Designing a minibinder against MlaC

The target is the putative phospholipid-binding protein MlaC from Alphaproteobacteria.

Target sequence: MLSRRTFLHGGLAASTTLALPGPLLAAAPSKAIDGSAAFIKTLAAQAIDILQPSGSKIEAREAQFRELLSAGFDMPFIARFVLGKYWRKTTPQQRADYQALFTEFILQSYSRRMGGFSGETFTVSGARAAGKKDVLVRTQIDRAGGLAIKAEWRVRPKDGRYRIIDIMVEGVSMAVTQRSEFNAVVRQHGMQGLLQILRARTQNFGVAS

Starting binder sequence: EKEIKPKFKRVFFRAEVLLYLLSGDGKVKIDFDKGTFVYRSPDLTVHIKGNNIDVYDRFPEARRLYRKILKKVLKR

All structures and outcomes here are computed rather than measured, so real binding may differ.

1. Problem: What does Leu22Pro, in the binder's first helix, do to the starting design? Solution: The mutant comes out behind in the prediction. Leu22 rests on the target's Met174 and Thr177, whereas the proline version cannot be placed with confidence. Proline has little reach and lacks the backbone NH that a helix needs, so it probably harms both packing and shape.

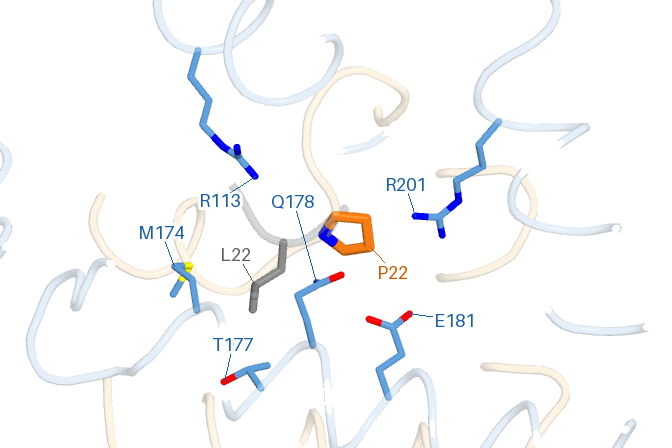
Leu22Pro is laid onto the parent's pose near target Met174 and Thr177, with the old side chain gray, the new one orange and target residues blue. Only one of the repeated predictions is pictured each time, with dashes for its possible hydrogen bonds; only those that persist from model to model count as bonds in the text.

2. Problem: How does Leu18Ala fare, one turn earlier in that helix? Solution: It falls behind the parent, the best design so far. Leu18 lies against target Val172, and with alanine no reliable pose emerges. A methyl group is probably too short to cover this hydrophobic spot.

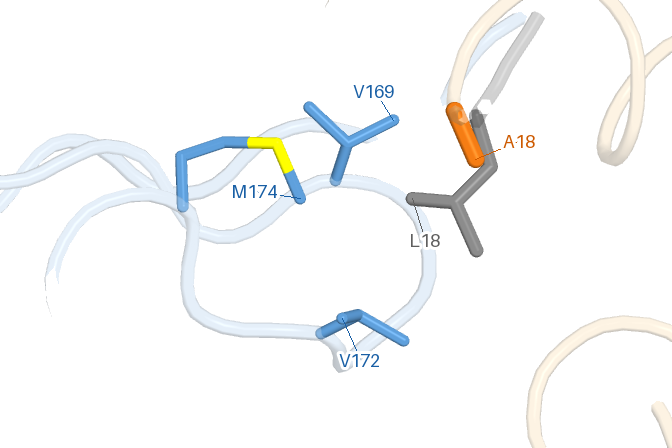
Leu18Ala is shown with target Val169, Val172 and Met174.

3. Problem: What follows from Leu65Ile in the binder's second helix? Solution: The prediction puts it far ahead, and it becomes the parent. Leu65 touches target Thr177, Ser180 and Glu181, while isoleucine lets go of Thr177 and the binder shifts. Binder Lys9 now meets target Leu147, binder Glu61 meets Gln188, and the backbone of binder Leu22 hydrogen-bonds to Arg201, though binder Leu21 leaves Val169. Isoleucine is as large as leucine but branches nearer the backbone, which may let the whole binder settle better.

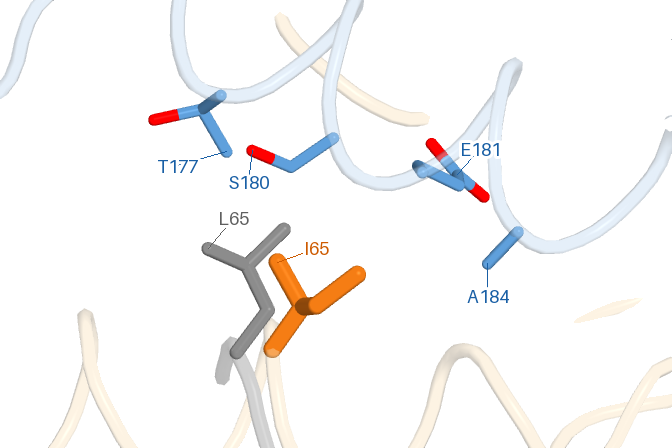
Leu65Ile is shown with target Thr177, Ser180, Glu181 and Ala184.

4. Problem: What is the effect of Leu21Gln + Leu22Met + Asp57Glu? Solution: This mutant comes out far behind, with no trustworthy placement. In the parent, Leu21 packs against target Tyr110 and Met174, Leu22 covers Met174 and Thr177, and loop residue Asp57 sits near the like-charged Glu181. Glutamine brings a polar group to a greasy patch, methionine is more flexible than leucine, and glutamate keeps the repulsive charge. Any of these could contribute.

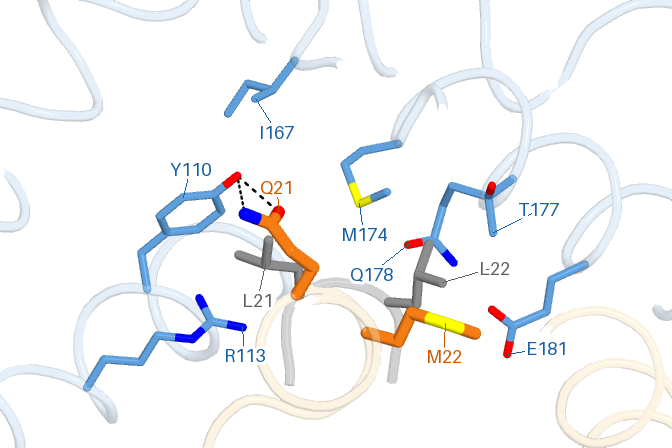
Leu22Met and Leu21Gln are shown with target Tyr110, Met174, Thr177 and their neighbors.

5. Problem: How does Phe13Tyr, in the first helix, compare with the parent? Solution: It comes out ahead in the prediction and is carried forward. Both rings lie on the target's strand residues Arg143, Leu147, Ala148 and Ile149. The added hydroxyl may suit a surface that includes a polar arginine, but the contacts do not explain the gain. The only change is a lost hydrogen bond between binder Glu61 and target His189.

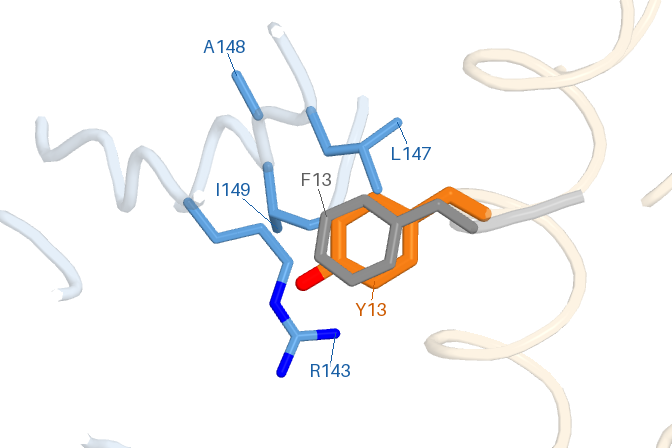
Phe13Tyr is shown with target Arg143, Leu147, Ala148 and Ile149.

6. Problem: Where does Tyr20His + Leu22Asp + Ile69Met land? Solution: It lands far behind in the prediction, and its pose is uncertain. The parent's Tyr20 leans on target Arg113, Leu22 on Met174 and Thr177, and Ile69, in the second helix, on Val172 and Thr177. Burying aspartate's charge against methionine is a plausible cost, though the replacements cannot be judged separately here.

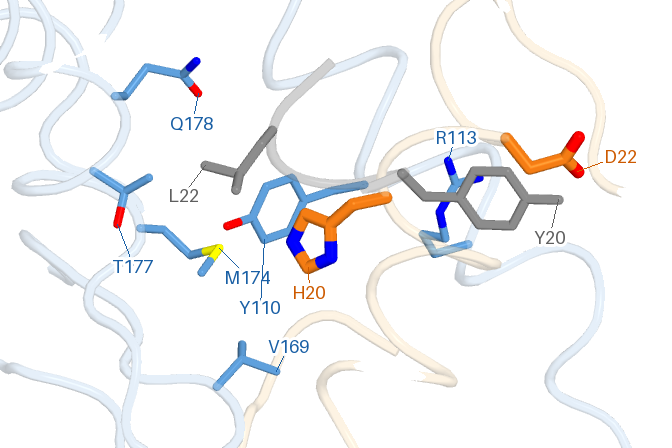
Leu22Asp and Tyr20His are laid onto the parent's pose near target Arg113, Met174 and Thr177.

7. Problem: What comes of Val17Ile + Phe59Leu + Glu61Lys? Solution: The parent stays far ahead of this mutant, which finds no dependable pose. Binder Val17 contacts target Ile149, Phe59 reaches from a loop to Val185, His189, Gly193 and Ile197, and Glu61 touches Gln188. The hydrophobic replacements are fairly conservative, which makes the charge reversal a suspect, but this combination cannot prove it.

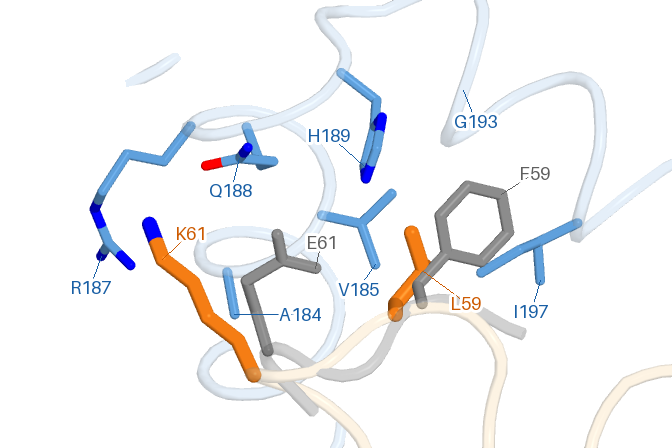
Phe59Leu and Glu61Lys are laid onto the parent's pose near target Val185, Gln188, His189 and Ile197.

8. Problem: How does Leu22Pro + Ser23Ile + Arg58Lys perform? Solution: It trails by a wide margin in the prediction and cannot be docked convincingly. Besides its packing, the parent's Leu22 makes backbone hydrogen bonds to target Gln178 and Arg201. Binder Ser23 only grazes Phe105 and Arg201, and binder Arg58 just brushes Gln196. Proline was harmful alone in mutant 1 and probably disturbs the helix again, although the other replacements may add to the loss.

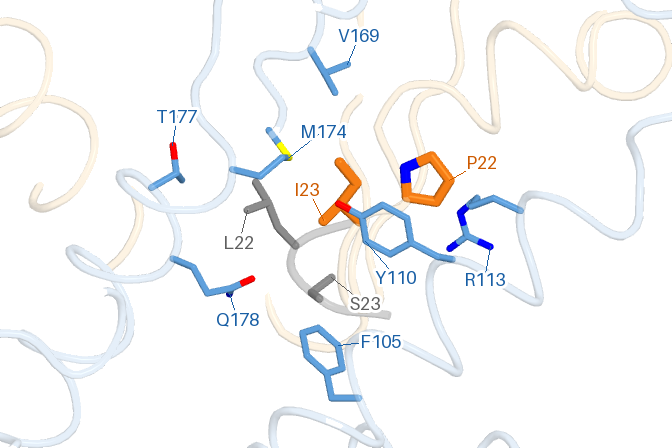
Leu22Pro and Ser23Ile are laid onto the parent's pose near target Phe105, Met174, Thr177 and Gln178.

9. Problem: What happens with Glu61Phe, in the second helix? Solution: The mutant comes out far behind. Where glutamate touches target Gln188, phenylalanine lodges among Phe105, Phe182, Leu194, Ile197, Leu198 and Arg201, with a backbone hydrogen bond to Gln178. The binder takes a different pose, so the ring may find its hydrophobic partners at the expense of the original fit.

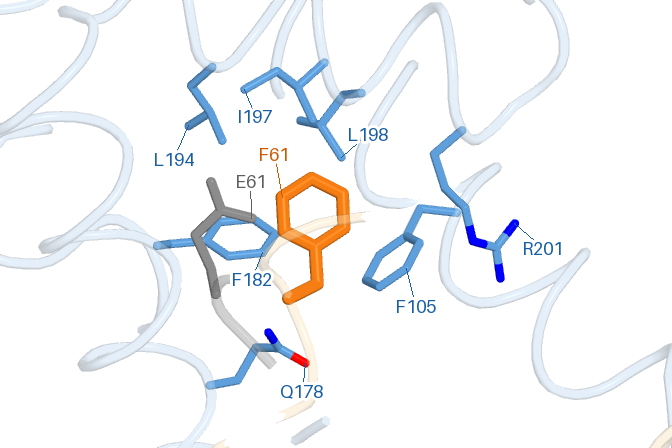
Glu61Phe is shown with the old binder laid onto the new pose, near target Phe105, Phe182, Leu194 and Ile197.

10. Problem: What does the loop replacement Arg58Asp do? Solution: It drops far behind in the prediction, leaving no well-defined complex. Binder Arg58 hardly contacts target Gln196, so lost packing does not explain this. Reversing the charge may alter how the loop sits among these particular neighbors.

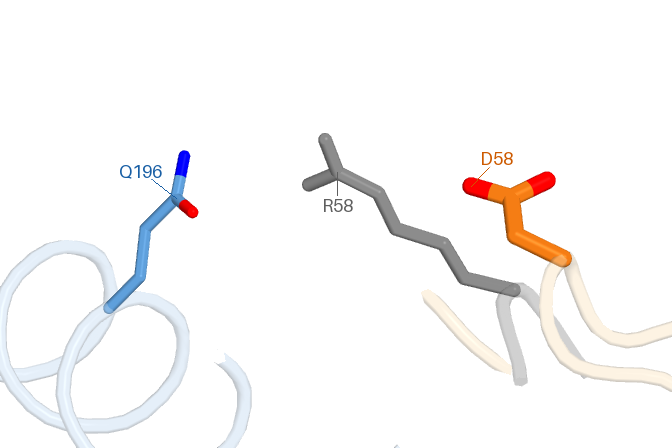
Arg58Asp is shown with target Gln196.

11. Problem: How does Glu61Lys fare on its own? Solution: The prediction places it far behind. Glutamate's packing on target Gln188 gives way to faint contact with Ala184 and Gln188, and the distant binder Tyr13 loses Arg143, Ala148 and Ile149. In the starting design Glu61 forms a salt bridge with target Arg187, so lysine may be repelled there. This replacement could account for mutant 7, and together with mutant 9 it suggests that the position prefers its acid.

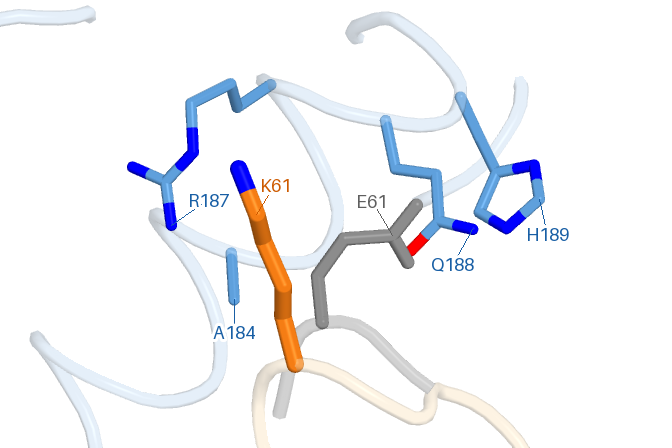
Glu61Lys is shown with target Ala184, Arg187, Gln188 and His189.

12. Problem: What is the result of Tyr20His + Arg58Asp + Phe59Ile? Solution: This mutant comes out ahead in the prediction, and all three replacements pass into the new parent. His20 keeps tyrosine's contact with target Arg113, and Asp58 skims Gln188 in place of Gln196. Ile59 retains Val185 and His189 while trading Gly193 and Ile197 for Ala184 and Gln188, and binder Lys72 gains Gly171. A compact, branched side chain may suit this face of the target helix, but no single replacement can take the credit. Since Arg58Asp did badly alone, its effect evidently depends on its company.

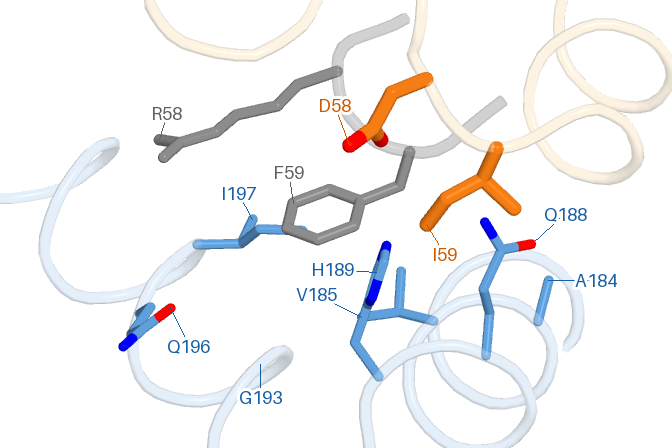
Phe59Ile and Arg58Asp are shown with target Ala184, Val185, Gln188, His189 and their neighbors.

13. Problem: How does Ser23Ile + Leu44Ile + Asp54Glu compare? Solution: It finishes far behind the parent. Binder positions 44 and 54 lie in strands and make no lasting target contact before or after. Position 23 moves from the fringe of target Phe105 and Arg201 to that of Arg113. Binder Leu21 loses Met174 and Leu22 loses its backbone bond to Arg201, which seems to outweigh any relief from binder Asp43 leaving the like-charged Glu181.

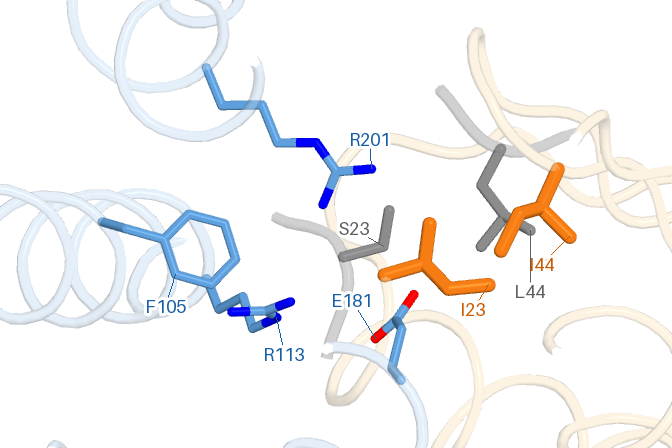
Ser23Ile and Leu44Ile are shown with target Phe105, Arg113, Glu181 and Arg201.

14. Problem: What does Ser23Ile do alone? Solution: It too comes out far behind in the prediction. Isoleucine again just brushes target Arg113, and the pose shifts. Binder Leu18 leaves Met174, and Leu22 loses its backbone bonds to Gln178 and Arg201. Serine's small size probably lets this part of the helix approach closely, and the bulkier residue could be enough to explain mutant 13.

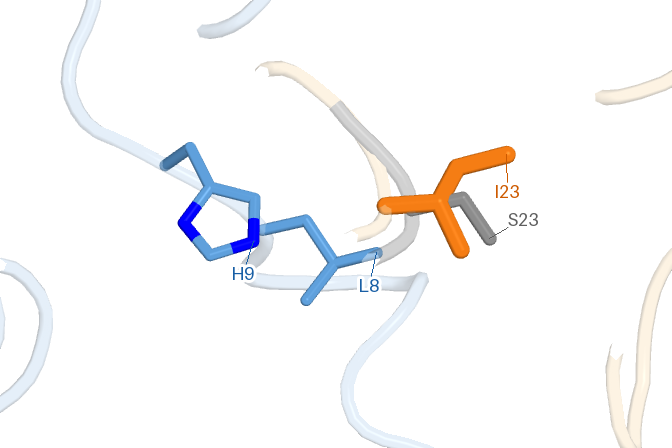
Ser23Ile is shown with the old binder laid onto the new pose, along with target Leu8 and His9.

15. Problem: What follows from Asp25Pro, in the loop after the first helix? Solution: The prediction leaves it far behind. Asp25 packs on target Arg112 and Phe205, forms a salt bridge with Arg112 and makes a backbone hydrogen bond to Asn204. Proline touches only Arg113, and as the pose shifts, binder Leu22 loses its bond to Gln178 and Ile59 leaves Ala184. Both the missing charge and the stiffer backbone may matter.

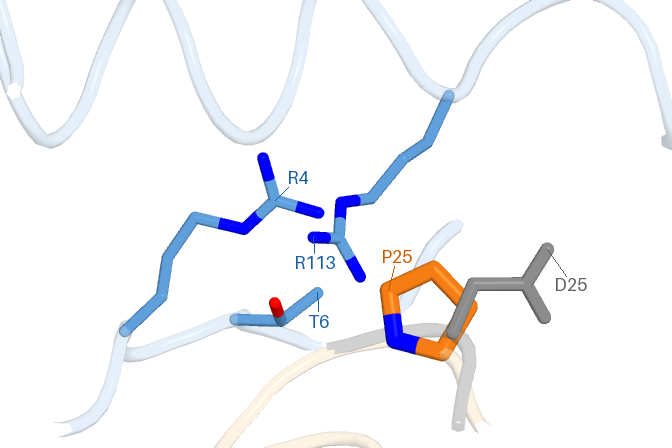
Asp25Pro is shown with the old binder laid onto the new pose, along with target Arg4, Thr6 and Arg113.

16. Problem: How does Ala62Ile, in the second helix, fare? Solution: It comes out about level in the prediction, and the parent is kept. Alanine scarcely reaches target Ala184, while isoleucine packs on Glu181 and Ala184, and binder Asp58 gains a hydrogen bond to His189. There appears to be room here, but the extra contact brings no clear benefit.

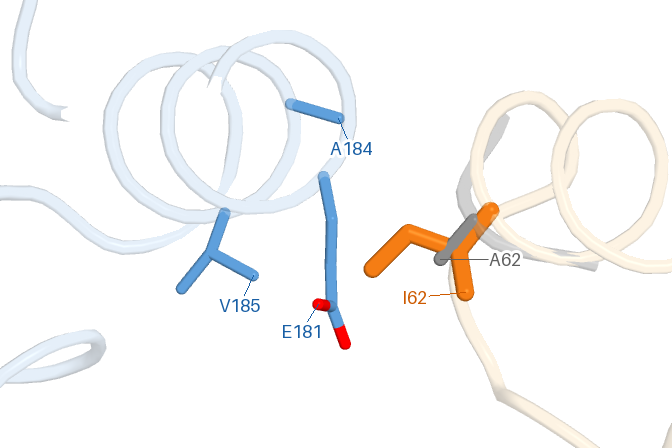
Ala62Ile is shown with target Glu181, Ala184 and Val185.

The best design is mutant 12, which carries Phe13Tyr + Tyr20His + Arg58Asp + Phe59Ile + Leu65Ile. It comes out far ahead of the start, with a confidently predicted interface.

Final binder sequence: EKEIKPKFKRVFYRAEVLLHLLSGDGKVKIDFDKGTFVYRSPDLTVHIKGNNIDVYDDIPEARRIYRKILKKVLKR

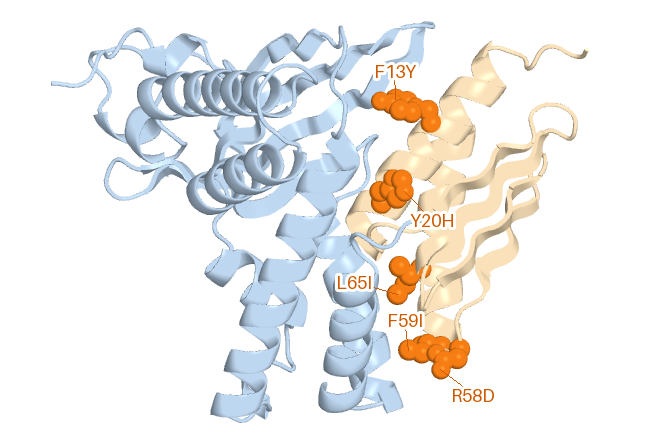
The whole final complex is shown with the target pale blue, the binder pale orange and the side chains that differ from the start as orange spheres.

The predictions favor a hydrophobic core in which binder Leu18, Leu21, Leu22 and Ile69 cover the target patch formed by Tyr110, Val169, Val172, Met174 and Thr177. Binder Tyr13 and Val17 extend it onto the strand around Ile149, with tyrosine preferred to phenylalanine. Along the target helix from Ser180 to His189, isoleucine is strongly favored over leucine at binder position 65. Ile59 also fits there, though it is supported only together with His20 and Asp58.

Around this core, the modelled interface pairs opposite charges: binder Asp25, Asp43 and Glu61 with target Arg112, Arg201 and Arg187, and binder Arg14 with target Glu170. The predictions also favor a small residue at position 23, where it appears to preserve the backbone bonds of Leu22. They disfavor proline at 22 or 25, alanine at 18, lysine or phenylalanine at 61, and aspartate at 58 without its accompanying replacements.